# Editing a minibinder against ribosomal protein bL12

The target is large ribosomal subunit protein bL12 from Picosynechococcus sp.

Target sequence: MSATTDEILEKLQSLTLLEAAELVKQIEETFGVSAAAPVGGMVMAAPGAAAAEEVEEKTEFDVILDEVPADKKIAVLKVVRGITGLGLKEAKEMVESAPKPIKEATGKEDAEAIKKQLEDAGAKASVK

Starting binder: MSFIERQLRRVLRRKYRAEGYSPRMARQWTDYVMGELRDKIRSIDPSLSLLERAADFYFYLRDQVGIRSPEDLVVGIAFFLEQIQ

Structure prediction before any mutation:
């Protein structure tokens, strides 16, 4: 490649970065934010179901993500995002903080299907 | 691969290494997140103004990906500008 071609590429890259810096400045001014400002992700969890009295046969089950091997975290994250609809940040936090309930108060067949999906991705999961 | 994409991948690998991932896992996380960024850019309503679209992506980078450095966010917005060309 010629030095002229490399020089043109560098100038084009510099213009894009300059435009990006100006856009970031405009975003921060327009919305009154900064990259360093603390971000409070407020997720409003639905109220939990009331505890049931003793029953011989359970009709509502919870799926607990028990353990995620380090080399399977991305595969498990994809499954968790599909099950829960969580964003990237929240799903990553859930996978990183196992053991963690990922589904509550669901039917037995749904709970077992979720457990199987998690196990197929390489996690350990339980239905309780 | 463009210079800007290479720089954004470097930002992400550095971030995941700082979170304690091995070089291999940091690369795998980076590859996955780059796909997510392309999908996010494609999902932003193209009828919105450039500022509105860039702001949507800015907040995704900051809040969902966790990029907290101003210069790293600039690299991310530069990637956005390349992708919408």
């Amino acid at each position: 490649m010629s030095a002229t071609t490399d020089e043109i590429l560098e100038k084009l890259q510099s213009l894009t970065l300059l435009e990006a810096a100006e856009l970031v400045k405009q975003i921060e001014e327009t919305f009154g934010v900064s990259a360093a400002a603390p971000v409070g992700g407020m997720v409003m969890a639905a109220p939990g179901a009331a505890a049931a009295e003793e029953v011989e046969e359970k009709t509502e089950f919870d799926v607990i993500l028990d353990e995620v091997p380090a080399d399977k975290k991305i595969a498990v994250l994809k499954v968790v995002r599909g099950i829960t609809g969580l964003g990237l940040k929240e799903a990553k936090e859930m996978v990183e903080s196992a053991p963690k309930p990922i589904k509550e108060a669901t039917g037995k067949e749904d709970a077992e299907a979720i457990k199987k999906q998690l196990e197929d991705a390489g996690a350990k999961a339980s239905v309780k | 691969m463009s210079f800007i994409e290479r720089q954004l991948r470097r930002v992400l690998r550095r971030k995941y290494r700082a979170e304690g991932y091995s070089p291999r896992m940091a690369r795998q996380w980076t590859d996955y997140v780059m796909g997510e960024l392309r999908d996010k850019i494609r999902s932003i309503d193209p009828s919105l103004s450039l500022l509105e679209r860039a702001a949507d992506f800015y907040f995704y980078l900051r809040d969902q990906v966790g990029i907290r450095s101003p210069e790293d966010l600039v690299v991310g917005i530069a990637f956005f500008l390349e992708q919408i060309q």

Nothing here is measured in a lab: every structure and outcome is a computer prediction.

## Mutant 1: F3H and W29T

The binder's Phe3, in helix 1, rests against target Gln13, while its Trp29, in helix 2, meets target Ile74, Leu77 and Lys92. Do F3H and W29T reduce predicted binding?

Result: Yes, sharply. The starting design remains the incumbent, or best so far. No reliable bound arrangement emerges. Threonine probably cannot cover the surface that tryptophan's broad ring does, though either edit could be responsible.

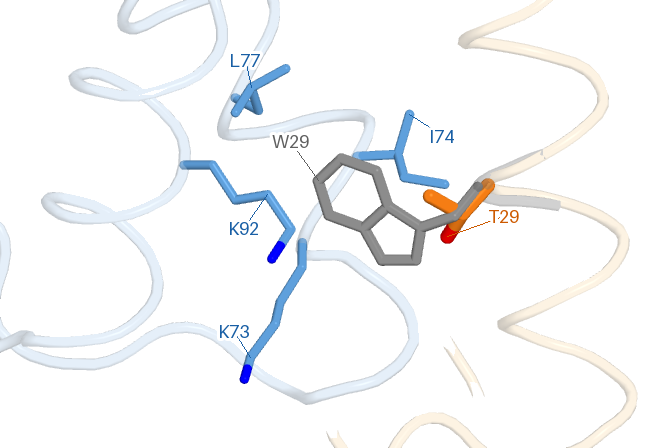
W29T, overlaid on the earlier pose, with the old side chain gray, the new one orange and target Lys73, Ile74, Leu77 and Lys92 blue. The close-ups each come from a single predicted structure, whose polar contacts are dashed; the description keeps to bonds found in a majority of the models.

## Mutant 2: I4S, M25F, W29Y and R68F

Alongside Trp29, this changes binder Ile4 (helix 1, against target Thr16), Met25 (helix 2, against target Asp71) and Arg68 (a loop residue grazing the target). Is the mutant worth pursuing for binding?

Result: No, it is predicted to bind far worse. Its placement is uncertain. Shrinking Trp29 is again a suspect, but one of four.

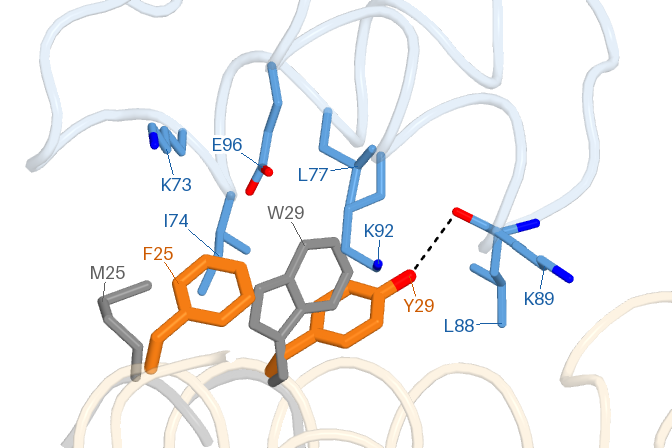
W29Y and M25F with target Lys73, Ile74, Leu77, Leu88, Lys89, Lys92 and Glu96.

## Mutant 3: F3P

Binder Phe3, against target Gln13, becomes proline. True or false: F3P would outperform the incumbent in predicted binding.

Result: False, the two roughly tie, and the edit is dropped. Proline still meets Gln13, and is probably tolerated because a helix's first turn does not need the backbone hydrogen it lacks.

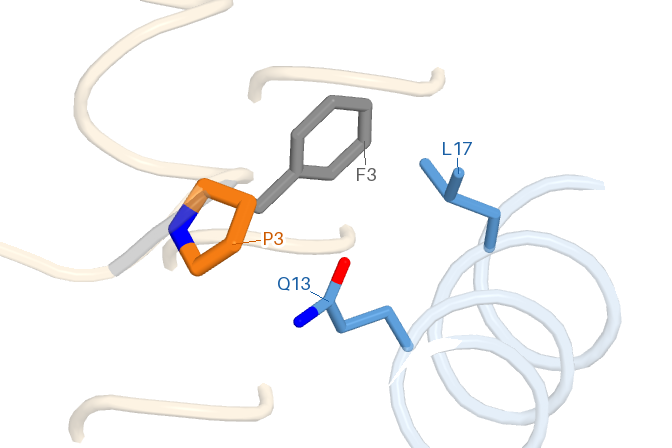
F3P with target Gln13 and Leu17.

## Mutant 4: Q64L

Binder Gln64, in helix 3, lies against target Gly87 and hydrogen-bonds to the backbone of target Leu88 and Lys89. Does Q64L reduce predicted binding?

Result: Yes, greatly, and the complex can no longer be modelled confidently. Leucine is similar in size, but its side chain forms no hydrogen bonds, suggesting that those bonds anchor the binder.

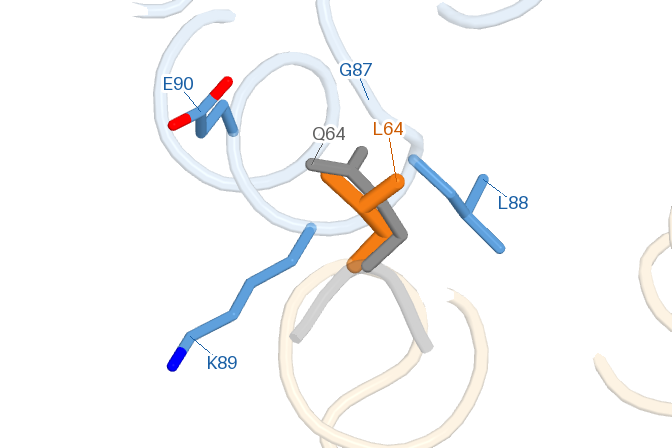
Q64L with target Gly87, Leu88, Lys89 and Glu90.

## Mutant 5: G66Q

Gly66, in a binder loop, has no consistent contact with the target. Is G66Q worth pursuing for binding?

Result: Yes, it is predicted to bind better and becomes the incumbent. Gln66 leans against target Lys89, so the gain plausibly comes from adding a side chain where glycine offers none.

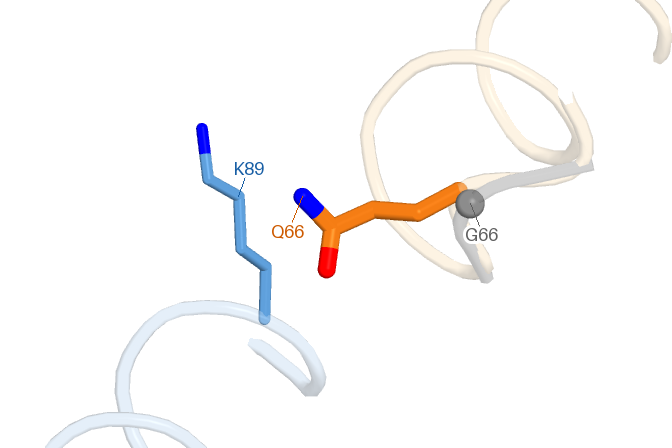
G66Q with target Lys89.

## Mutant 6: E19N and L51F

Binder Glu19, in helix 1, forms a salt bridge with target Lys92, near the target's like-charged Glu96. Binder Leu51, in helix 3, touches target Gln26 and Ile27. True or false: E19N with L51F would beat the incumbent in predicted binding.

Result: False, it falls far short, with no dependable placement. Losing the charge pair, crowding in a ring, or both could explain it.

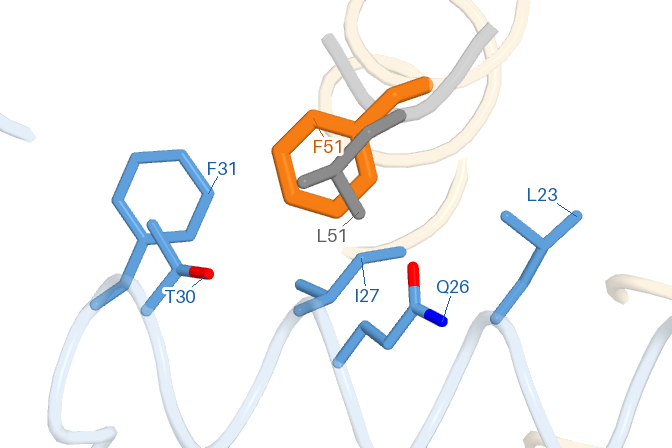
L51F with target Leu23, Gln26, Ile27, Thr30 and Phe31.

## Mutant 7: F3P

Proline again replaces binder Phe3 beside target Gln13, now with G66Q present. Does F3P reduce predicted binding?

Result: No, it holds, and the incumbent stays. The Gln13 contact survives again, suggesting that it needs no aromatic ring.

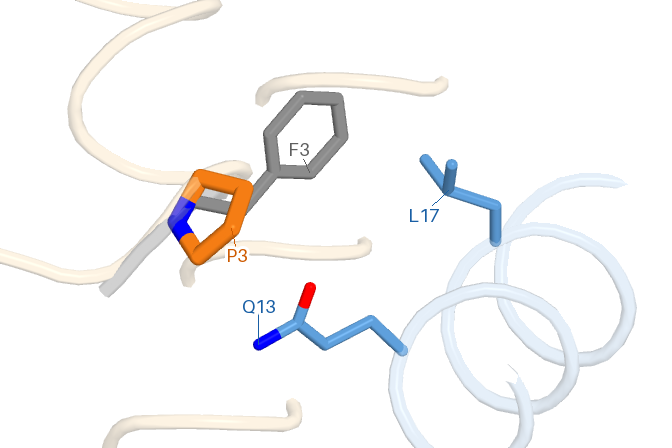
F3P beside target Gln13 and Leu17.

## Mutant 8: Y21F

Tyr21, in a binder loop, rests on target Lys73 and hydrogen-bonds to target Glu96. Y21F removes its hydroxyl. Is this mutant worth pursuing for binding?

Result: No, its predicted binding is far worse. The ring loses both partners and lies against target Lys92 instead. Binder Lys15 no longer sits near that like charge, but any relief is insufficient. The hydroxyl probably holds the ring in position through Glu96.

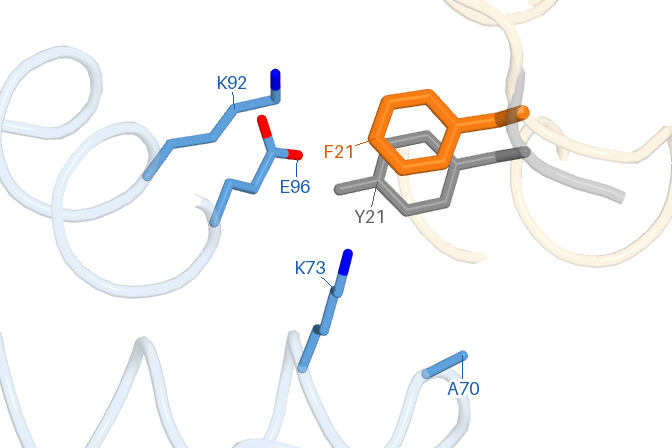
Y21F with target Ala70, Lys73, Lys92 and Glu96.

## Mutant 9: Q28M

Binder Gln28, in helix 2, only brushes target Ile74. True or false: Q28M would outperform the incumbent in predicted binding.

Result: False, it underperforms. Methionine makes the same glancing touch, so the contacts do not explain the decline.

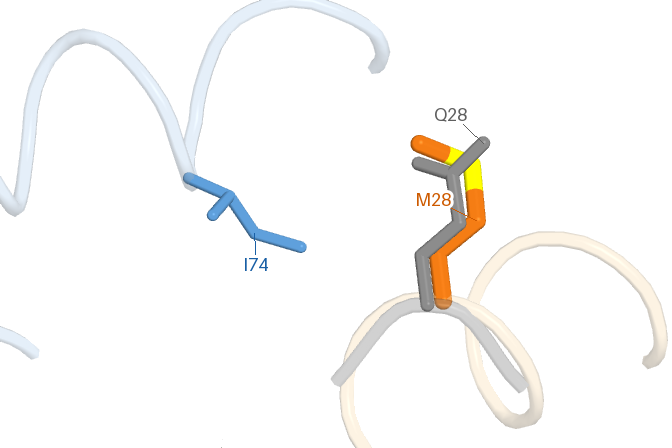
Q28M with target Ile74.

## Mutant 10: Q28R and I77L

Binder Gln28 now becomes arginine. Binder Ile77, in helix 4, which nestles against target Ala20, Leu23 and Val24, becomes leucine. Do these edits reduce predicted binding?

Result: No, they increase it, and both join the incumbent. Arg28 grazes target Asp71 and Ile74, while binder Leu77 only skims target Leu12 and Ile27. Attraction between arginine and aspartate may help, but such light contacts hardly explain the gain, and neither edit is tested alone.

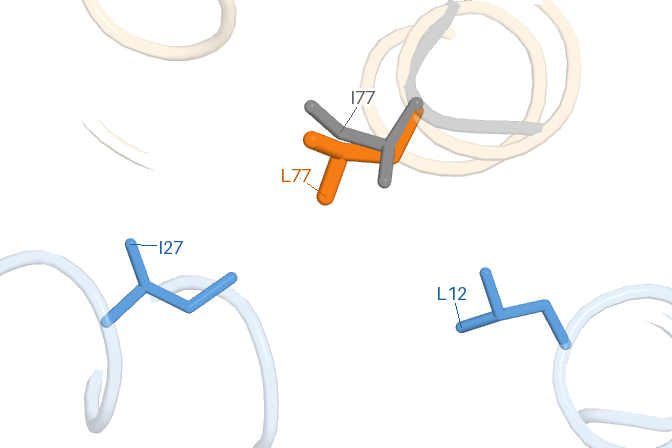
I77L with target Leu12 and Ile27, the old binder overlaid on the new pose.

## Mutant 11: W29V and V74L

Binder Trp29 covers target Ile74, Leu77 and Lys92. Binder Val74, in helix 4, meets target Leu12, Leu15 and Ala20. Is W29V with V74L worth pursuing for binding?

Result: No, it is expected to bind far worse, and no convincing complex forms. Every mutant that shrinks Trp29 has fared badly, which implicates the ring, although the longer leucine could also crowd the target.

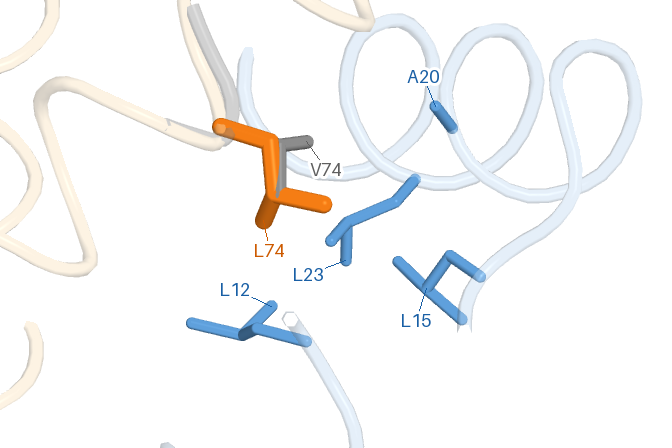
V74L, overlaid on the earlier pose, with target Leu12, Leu15, Ala20 and Leu23.

## Mutant 12: V33Y and Y58H

Binder Val33, in helix 2, just reaches target Leu88. Binder Tyr58, in helix 3, lies across target Val24, Ile27 and Glu28, hydrogen-bonding to the last. True or false: V33Y with Y58H would surpass the incumbent in predicted binding.

Result: False, it does far worse and cannot be placed reliably. Histidine may be too short to replace Tyr58, or tyrosine too bulky at position 33.

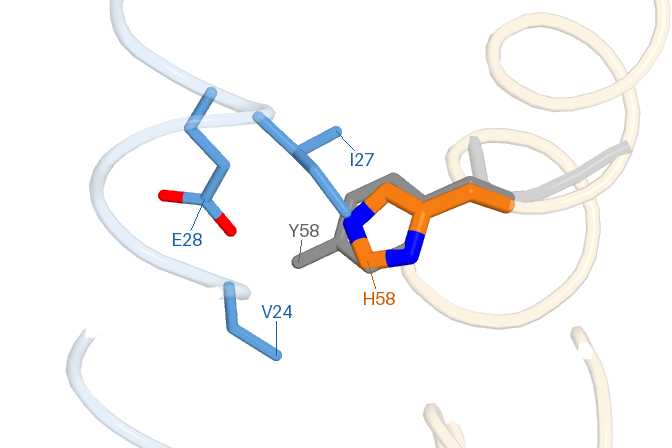
Y58H, overlaid on the earlier pose, with target Val24, Ile27 and Glu28.

## Mutant 13: K40F and L77V

Binder Lys40, in helix 2, has no regular target partner, and binder Leu77 skims target Leu12 and Ile27. Do K40F and L77V reduce predicted binding?

Result: No, it holds, and neither edit is kept. Phe40 also finds no partner. Val77 settles against target Ala20, Leu23 and Val24, and binder Leu51 regains target Gln26 and Ile27. More contact need not mean a better prediction.

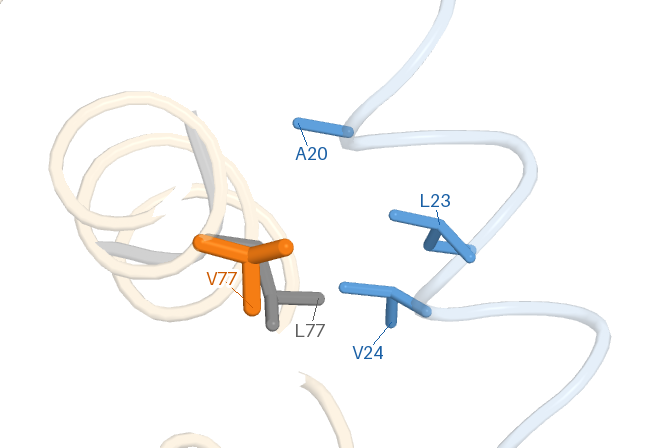
L77V with target Ala20, Leu23 and Val24, the old binder overlaid on the new pose.

## Mutant 14: E36D and L77V

L77V now accompanies a shortening of binder Glu36, in helix 2, which forms a salt bridge with target Arg81. Is E36D with L77V worth pursuing for binding?

Result: Yes, predicted binding improves, making this the incumbent. Asp36 keeps the bridge, Val77 and Leu51 make the contacts seen in mutant 13, and binder Leu50 gains target Leu23. The comparison suggests that the shorter acid helps, perhaps by seating the binder more snugly, though K40F might have masked a benefit from valine.

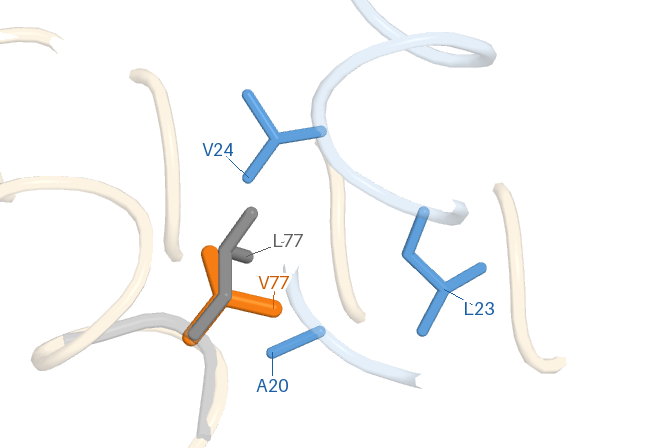
L77V beside target Ala20, Leu23 and Val24, the old binder overlaid on the new pose.

## Mutant 15: M1S, L8F, V33I and F79W

The binder's Met1 (at the tip), Leu8 (helix 1) and Phe79 (helix 4) make no lasting target contact, and its Val33 brushes target Leu88. True or false: these four edits would improve on the incumbent's predicted binding.

Result: True, and all four are carried forward. Only Ile33 engages the target, pressing against Leu88, while binder Tyr16 loses target Lys92. Isoleucine's extra carbon may fill a hydrophobic gap, but the other edits could act through the binder's fold.

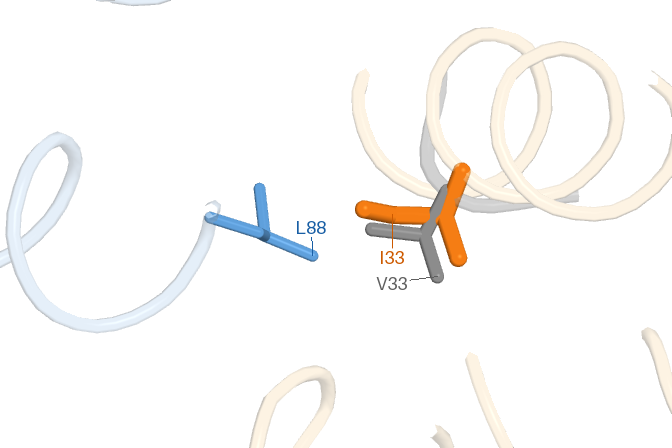
V33I with target Leu88.

## Mutant 16: F59V and V77L

Binder Phe59, in helix 3, contacts target Ile27 and Phe31, and binder Val77 meets target Ala20, Leu23 and Val24. Do F59V and V77L reduce predicted binding?

Result: No, it holds, and the incumbent stays. Val59 has no stable contact, binder Leu77 only grazes target Ile27, and binder Leu50 and Leu81 lose target Leu23. The contacts do not explain the tie.

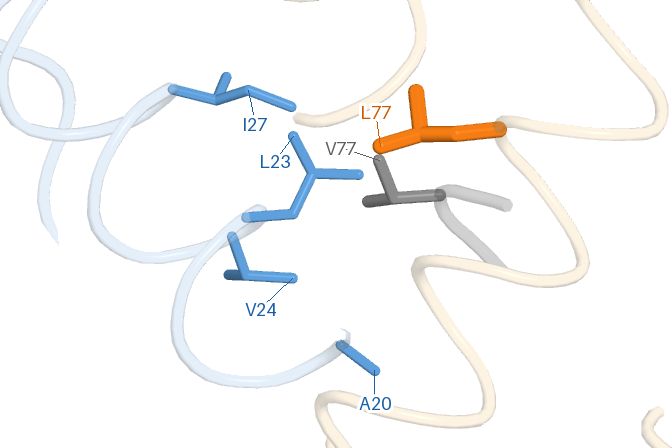
V77L with target Ala20, Leu23, Val24 and Ile27.

## What this target wants from a binder

The best design is mutant 15, predicted to bind far better than the start, with a confidently modelled interface. It carries M1S, L8F, Q28R, V33I, E36D, G66Q, I77V and F79W.

Final binder: SSFIERQFRRVLRRKYRAEGYSPRMARRWTDYIMGDLRDKIRSIDPSLSLLERAADFYFYLRDQVQIRSPEDLVVGVAWFLEQIQ

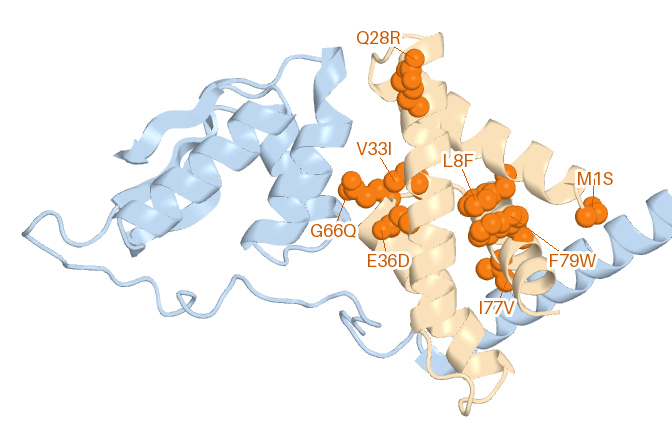
The final complex, with the target pale blue, the binder pale orange and side chains that differ from the start as orange spheres.

The binder grips two regions. Against target Asp71 through Glu96, the predictions favor well-placed polar groups. Single edits support binder Tyr21 for its hydroxyl, Gln64 for its hydrogen bonds to the target backbone, and Gln66 against target Lys89. Grouped edits more tentatively support the binder's large Trp29 ring, hydrophobic Ile33, Arg28, and acids at 19 and 36 facing target Lys92 and Arg81. Binder Tyr32, never edited, also hydrogen-bonds to Arg81.

Against target Leu17 through Phe31, the predictions favor a largely hydrophobic face, including binder Leu51, Tyr58, Val74 and Leu81. Binder positions 59 and 77 appear more forgiving, as does position 3 nearby.

The predictions argue against removing the hydrogen-bonding groups at binder positions 21 and 64, and against methionine at 28. Less certainly, they disfavor shrinking Trp29 or Tyr58, neutralizing binder Glu19, enlarging Val74, or placing rings at 33 and 51.